Antibody variants against a bacterial PC4 domain protein

The starting design was an antibody Fv, the paired heavy and light variable domains, set against strands and loops of a bacterial transcriptional coactivator p15 (PC4) C-terminal domain-containing protein. All complexes described here were modelled, and the binding outcomes were predicted from them rather than measured.

Starting design: VH: QVQLVQSGAEVKKPGSSVKVSCKASGGSFSYFSIHWVRQAPGQGLEWIGRILPGSGNTNYNQKFKGRATITADKSTSTAYMELSSLRSEDTAVYYCARASVGRAGYMAYWGQGTLVTVSS VL: QIQLTQSPSSLSASVGDRVTITCSASSSVGNMYWYQQKPGKAPKAWIHYTSNLQSGVPSRFSGSGSGTDYTLTISSLQPEDFATYYCQQDYLPLLTFGGGTKVEIK

Target: MNNQDEFKFEITKSYGVISAGKGGWNTELNEVSWNGRDPKFDIRPWSPDHQKMGKGITLTRDELIALKKLLDEAGI

The predicted pose of the binder on its target:
């Protein structure tokens, strides 16, 4: 039996909107706490009231710093 | 049903500290931020800070950094706010409030408030 | 350091009046929360994510806005709407409240 019937999250810090989508959904960079755990960086679409999420990626601080470095090296 | 019950009123002298408690019921204590907000007599609401009890992650209003300490005890589902070096300007009602699913800053549930009076 | 300026700071209106309260942010924010507080009571969550009414809030209340300018409107003021209303934002770098708008019945 699935022990995780309810998935809880909290957006603990917002960095901004990366892109606007349909229906008022925005792709955002945030810090998110999953099930009360330490917040991690997170990039994903969110419903306007932030009650629903799309598919995205969770990054540690080190991973995000590495991503920044890769983007800089690529000239983006 | 989420309920937040705070400790009773306190009278303090300048220079002392106060520690206010906020006991949460209704589950999910570890998952959602507990905020502390104060209101001086006749004044507006002022955010002090927050804690995410599951991780201990905190943020503070810069005005209170160094004087306010927010903690949580998961075993008793109780959050605490301690304010040190009290001054008469710290006389206020102190509220705890809990977030819900979504953004941490939305204060969906509020405690009844704790009056702290600082007098010489 | 986002400052929220509420206008007016107080108002008196008659039962049945349309009341509009504004909240202006010193820089752009993504949404606004509103709280109702009656004398001697804790604040209550009232409007979240700019326009969504909290459960139990009468439909005569509405919220709107974007960027720096947000409003709370009461379409037909009732005696039980006598209260102070606070706006609040949670965008970086820190959480702040507006100064409040006290609504009184004439």
């Amino acid at each position: 039996m699935n022990n995780q019937d309810e998935f809880k999250f909290e957006i603990t810090k917002s960095y901004g909107v990366i892109s606007a989508g349909k229906g008022g959904w925005n792709t955002e960079l945030n810090e998110v706490s999953w099930n009360g755990r330490d917040p991690k960086f997170d990039i994903r679409p969110w419903s306007p009231d932030h009650q629903k999420m799309g598919k995205g990626i969770t990054l540690t601080r080190d991973e995000l710093i590495a991503l920044k470095k890769l983007l800089d090296e690529a000239g983006i | 049903q989420v309920q937040l019950v705070q400790s009773g009123a306190e009278v303090k002298k300048p220079g002392s500290s106060v520690k206010v408690s906020c006991k949460a019921s209704g589950g999910s204590f570890s998952y959602f931020s507990i905020h502390w907000v104060r209101q001086a007599p006749g004044q507006g609401l002022e955010w002090i800070g927050r804690i995410l009890p599951g991780s201990g992650n905190t943020n503070y209003n810069q005005k209170f950094k160094g004087r306010a300490t927010i903690t949580a005890d998961k075993s008793t589902s109780t959050a605490y706010m301690e304010l040190s070096s009290l001054r008469s300007e710290d006389t206020a009602v102190y509220y705890c409030a809990r977030a819900s699913v979504g953004r941490a800053g939305y204060m969906a549930y509020w405690g009844q408030g704790t009056l702290v009076t600082v007098s010489s | 350091q986002i400052q929220l300026t509420q206008s007016p700071s107080s108002l008196s209106a008659s039962v049945g009046d349309r009341v509009t309260i504004t909240c202006s942010a010193s820089s752009s924010v993504g949404n606004m929360y509103w709280y109702q507080q009656k004398p001697g009571k804790a604040p209550k969550a009232w409007i979240h994510y700019t326009s969504n009414l909290q459960s139990g809030v009468p439909s005569r209340f509405s919220g709107s806005g974007s960027g720096t300018d947000y409003t709370l409107t009461i379409s037909s003021l009732q005696p039980e709407d006598f209260a102070t209303y606070y706006c609040q934002q949670d965008y970086l770098p820190l959480l702040t409240f507006g100064g409040g708008t006290k609504v009184e019945i004439k």

Binder residues carry the prefix H: or L: for their chain, and target residues have none. Numbering is sequential along each chain and follows no antibody scheme.

In the third heavy loop, CDR-H3, H:Gly102 and H:Ala104 made backbone hydrogen bonds with Ile11, while H:Val101 lay against Phe9. In CDR-H1, H:Ser33 hydrogen-bonded to Glu10, and in CDR-H2, H:Ser55 paired with the backbone of Gly36. The light chain met Lys13, Ser14, Asp49 and His50. Each variant was compared with the baseline, meaning the best design up to that point.

The first variant, H:R103Y, replaced a CDR-H3 arginine that rested against Ile11 and His50 and hydrogen-bonded to Ser14. Predicted affinity was lower, so the arginine stayed. The variant could not be placed reliably on the target, which left the structural cause open.

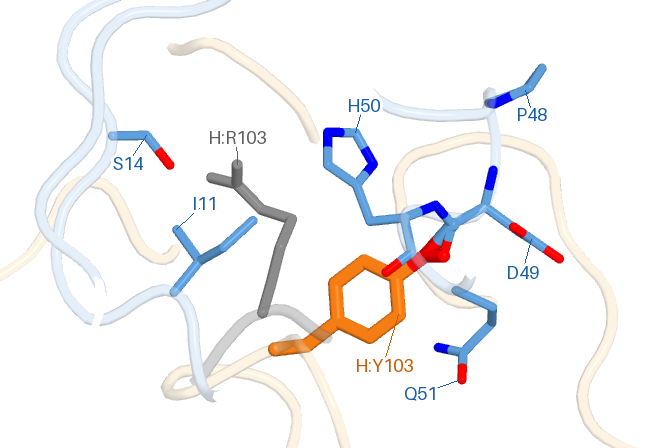
H:R103Y is shown with the old side chain in gray, the new one in orange, and target residues including Ile11, Ser14 and His50 in blue. Here and below, any dashes link polar atoms that lie close in one sampled model; a bond that most other predictions lack is treated as absent in the text.

L:P93D changed a CDR-L3 proline that had no consistent contact with the target. The modelled interaction got stronger, and this variant became the baseline. The aspartate lay against Lys13, and H:Ser55 gained a hydrogen bond to Asp38. A negative charge beside lysine plausibly helped, although no salt bridge appeared, and removing proline may also have relaxed the loop.

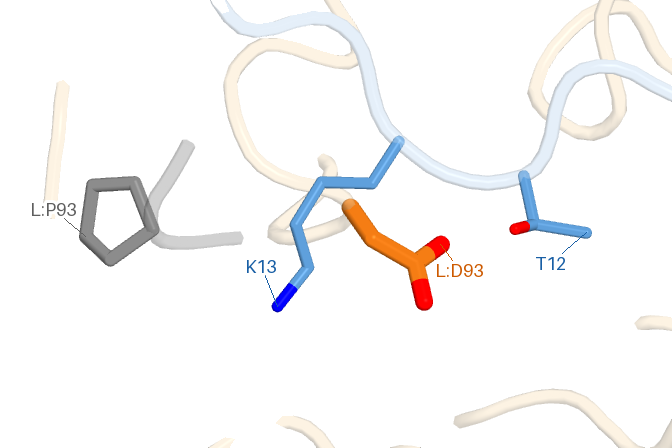
L:P93D is shown beside Thr12 and Lys13, with the old binder laid onto the new pose.

H:R103G removed the side chain that reached Ile11, Ser14 and His50. This replacement was predicted to destabilize the complex greatly and was dropped. No dependable pose emerged, but glycine probably both emptied the site and loosened the loop.

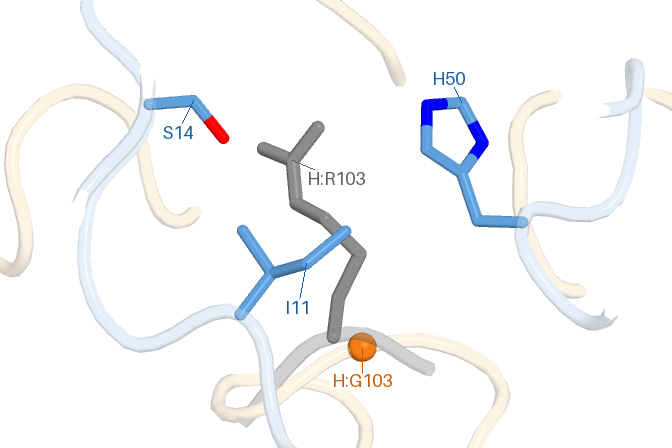
H:R103G is laid onto the earlier design's pose, near Ile11, Ser14 and His50.

H:G27M added a side chain at a CDR-H1 position that made no lasting target contact. Predicted affinity was essentially unchanged, and glycine was retained. Methionine found no steady partner either, and the backbone hydrogen bond from H:Val101 to Gln51 disappeared without evident cost.

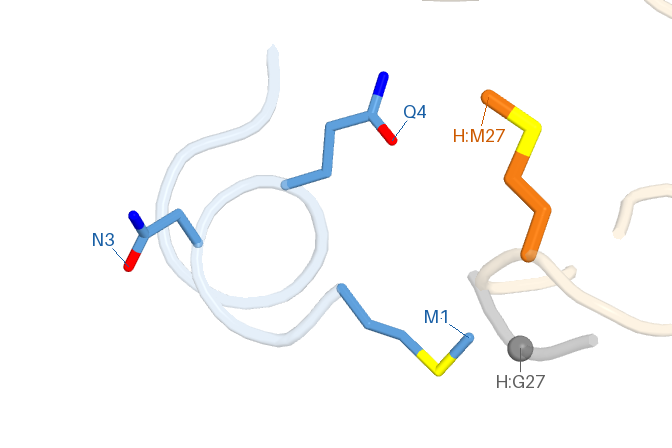
H:G27M is shown with Met1, Asn3 and Gln4.

In CDR-L2, L:N52F replaced an asparagine that lay against Asp49. It was predicted to stabilize the complex and joined L:P93D in the baseline. Phenylalanine covered Pro48 as well as Asp49, although H:Val101 lost its bond to Gln51 and H:Arg103 its contact with His50. Aromatic rings pack well against proline, a likely source of the gain.

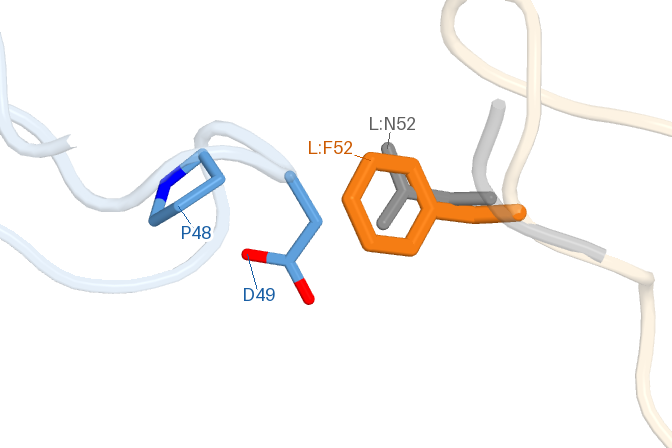
L:N52F is shown beside Pro48 and Asp49.

H:S100K lengthened a CDR-H3 residue that only grazed Glu10. The modelled interaction held about steady, so the baseline stood. Lysine merely brushed Glu10 and Gln51, apparently too loosely for its charge to matter. The H:Val101 bond to Gln51 and the H:Arg103 contact with His50 returned.

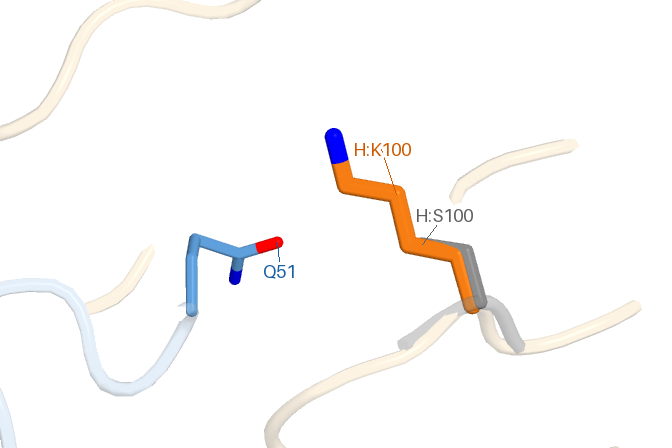
H:S100K is shown near Gln51.

L:F52R exchanged the ring covering Pro48 and Asp49 for a positively charged side chain. Predicted affinity was far lower, and phenylalanine was kept. Arginine formed a salt bridge with Asp49 but left Pro48. Among other shifts, H:Phe32 lost contact with Glu10 and H:Leu52 with Gly36. Since neither asparagine nor arginine packed against Pro48, covering that proline seemed more valuable than pairing charges.

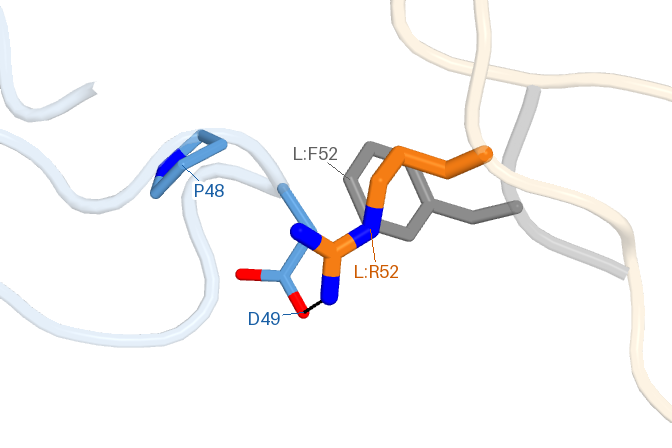
L:F52R is shown beside Pro48 and Asp49.

H:S28I altered a CDR-H1 serine in faint contact with Lys8. It left predicted affinity much the same and was not adopted. Isoleucine only skimmed Gln4, suggesting little nonpolar surface to bury there. Added contacts elsewhere, including a backbone bond between H:Gly102 and Phe9, brought no clear benefit.

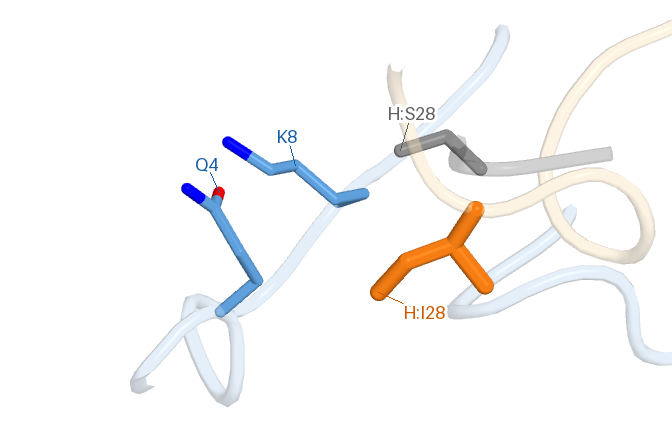
H:S28I is shown with Gln4 and Lys8.

H:S28T made a smaller change to the same serine near Lys8. The modelled interaction was about as strong as before, and serine remained. Threonine had no steady target contact, though the bond between H:Gly102 and Phe9 appeared again. Together, the two replacements suggested a tolerant position at the rim.

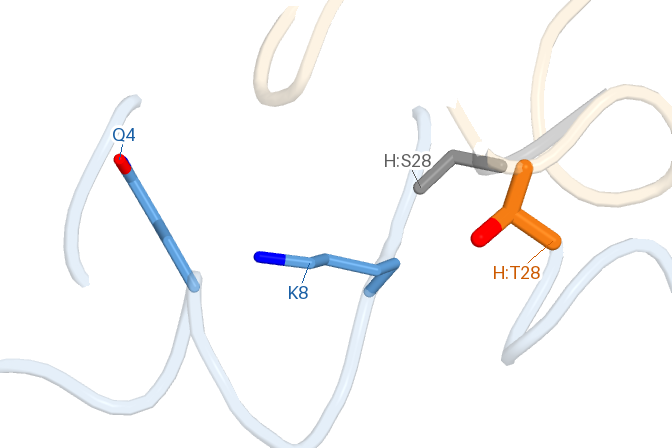
H:S28T is shown with Gln4 and Lys8.

H:A104H enlarged a CDR-H3 alanine that sat against Glu10 and Thr12 and paired with the backbone of Ile11. The modelled interaction got weaker, so alanine stayed. Histidine preserved those contacts and added a hydrogen bond to the Thr12 backbone. The contacts therefore did not explain the loss, though crowding or the cost of taking a polar ring out of water might have contributed.

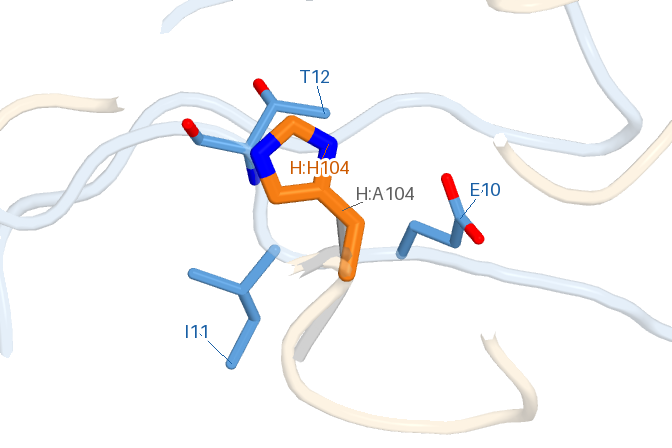
H:A104H is shown beside Glu10, Ile11 and Thr12.

H:S30R replaced a CDR-H1 serine that scarcely reached Gly36. Predicted affinity hardly moved, and the baseline was unchanged. Arginine made the same marginal contact and probably remained mostly in solvent.

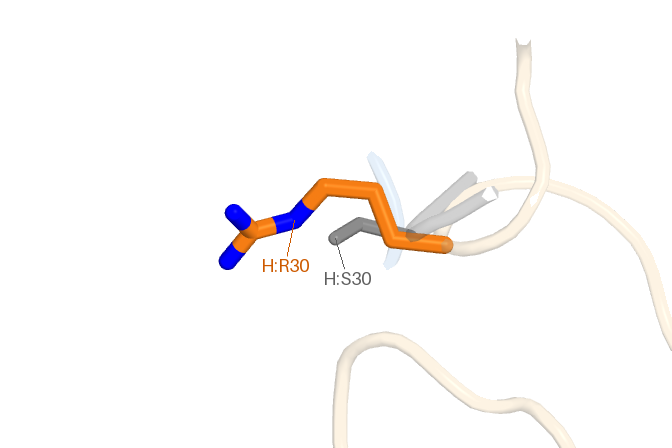
H:S30R is shown with no target residue close enough to draw.

Further along that loop, H:F32R replaced a phenylalanine lying against Lys8 and Glu10. Predicted affinity was higher, and the replacement was carried forward with the two in the light chain. Arginine hydrogen-bonded to the backbone of Phe7 and Phe9. H:Arg103 regained His50, while H:Leu52 lost Gly36 and H:Ala104 lost Thr12. Arginine's reach and its ability to donate hydrogen bonds probably suited the backbone carbonyls better than a nonpolar ring suited its charged neighbors.

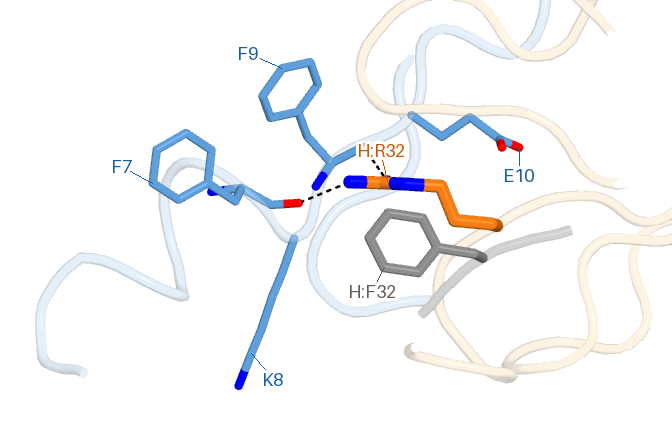
H:F32R is shown beside Phe7, Lys8, Phe9 and Glu10.

H:G102F put a ring on the CDR-H3 glycine whose backbone paired with Ile11. It was predicted to destabilize the complex and was set aside. Phenylalanine kept the pairing and touched Phe7, Phe9, Trp46, His50 and Gln51, but H:Val101 lost its contact with Phe9. The ring may have displaced its neighbor or strained a conformation that glycine adopted easily.

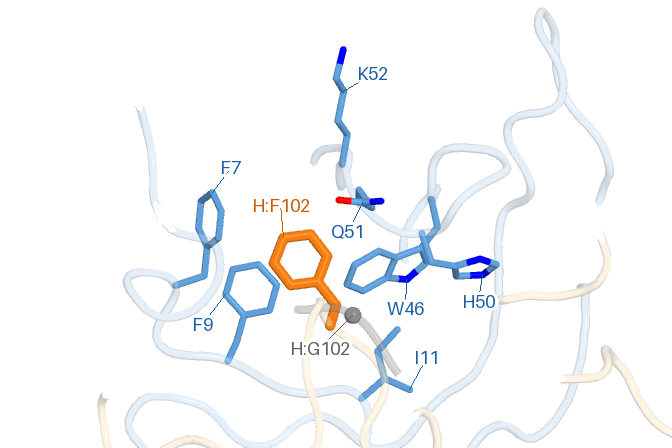
H:G102F is shown among target residues including Phe7, Phe9, Ile11 and Trp46.

L:L92W changed a CDR-L3 leucine that by then rested against Tyr15. The modelled interaction was little affected, and leucine was retained. Tryptophan reached Lys13 as well as Tyr15, so the site appeared to accept extra bulk without rewarding it.

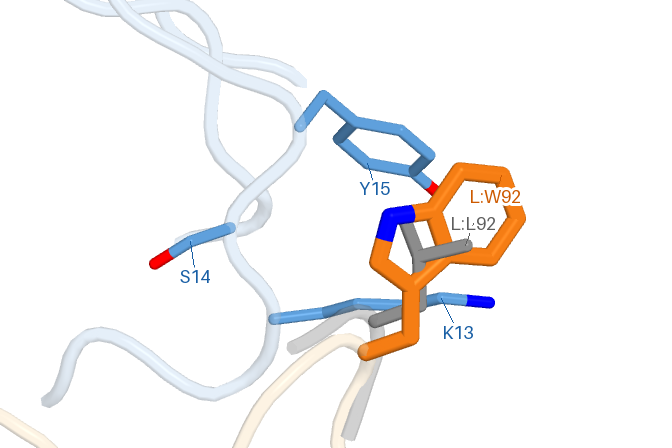
L:L92W is shown beside Lys13, Ser14 and Tyr15.

H:R103Y was then applied to the updated baseline, where the arginine again contacted Ile11 and His50 and bonded to Ser14. Predicted affinity was lower, and arginine stayed. This time tyrosine could be placed: it kept those contacts and added a hydrogen bond to His50, while H:Arg32 lost its bond to Phe7. Both tyrosine and glycine removed a positive charge near acidic residues such as Glu28, a possible shared cause of their losses.

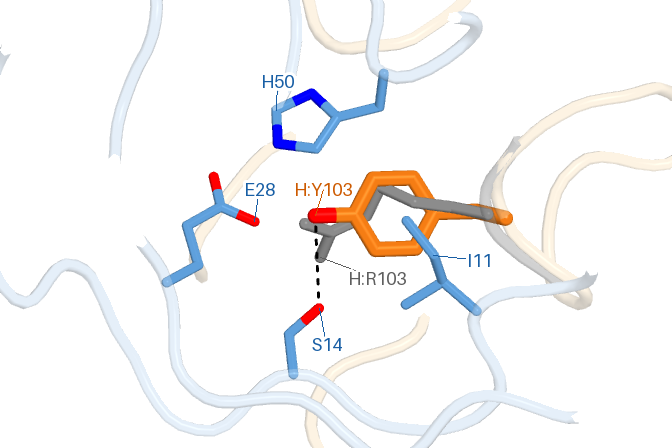
H:R103Y is shown with Ile11, Ser14, Glu28 and His50.

L:Y49L replaced a CDR-L2 tyrosine that leaned on His50. Predicted affinity stayed about level, leaving the baseline as it was. Leucine touched Asp49 and His50, while H:Arg103 gained a hydrogen bond to His50 and lost contact with Ile11. An aromatic ring seemed unnecessary here.

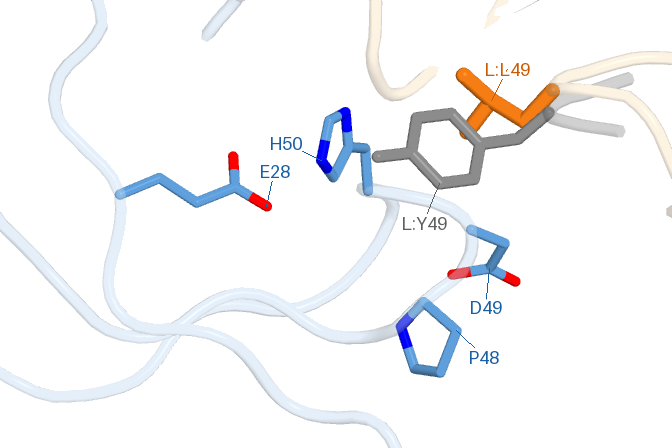
L:Y49L is shown with Glu28, Pro48, Asp49 and His50.

The best design overall combined L:P93D, L:N52F and H:F32R. Its predicted affinity was far higher than that of the start, and its interface was modelled with moderate confidence.

Final design: VH: QVQLVQSGAEVKKPGSSVKVSCKASGGSFSYRSIHWVRQAPGQGLEWIGRILPGSGNTNYNQKFKGRATITADKSTSTAYMELSSLRSEDTAVYYCARASVGRAGYMAYWGQGTLVTVSS VL: QIQLTQSPSSLSASVGDRVTITCSASSSVGNMYWYQQKPGKAPKAWIHYTSFLQSGVPSRFSGSGSGTDYTLTISSLQPEDFATYYCQQDYLDLLTFGGGTKVEIK

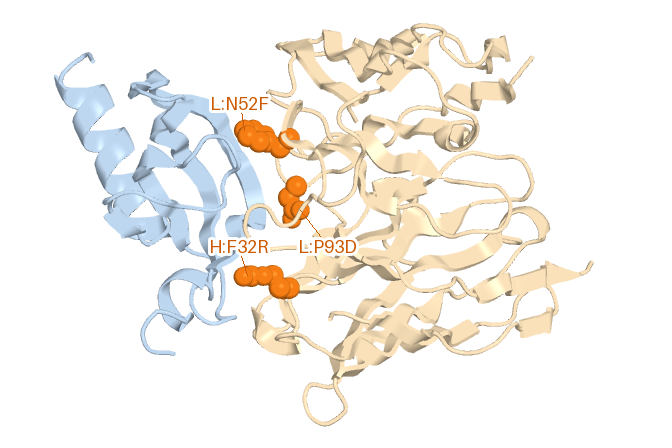
The whole final complex is shown with the target in pale blue, the binder in pale orange, and side chains that differ from the start as orange spheres.

Against this target, the predictions favored a CDR-H3 paired with the backbone of Ile11, with small residues at H:102 and H:104 flanking arginine at H:103. Around that core, they favored arginine at H:32 to bond with the Phe7 and Phe9 backbone, phenylalanine at L:52 to cover Pro48, and aspartate at L:93 beside Lys13. H:Ser33 and H:Ser55 supplied further hydrogen bonds but were never varied, and the replacements tried at H:27, H:28, H:30, H:100, L:49 and L:92 made little difference. The predictions argued against giving up H:Arg103, enlarging its two neighbors even when that added contacts, and trading the ring at L:52 for a salt bridge.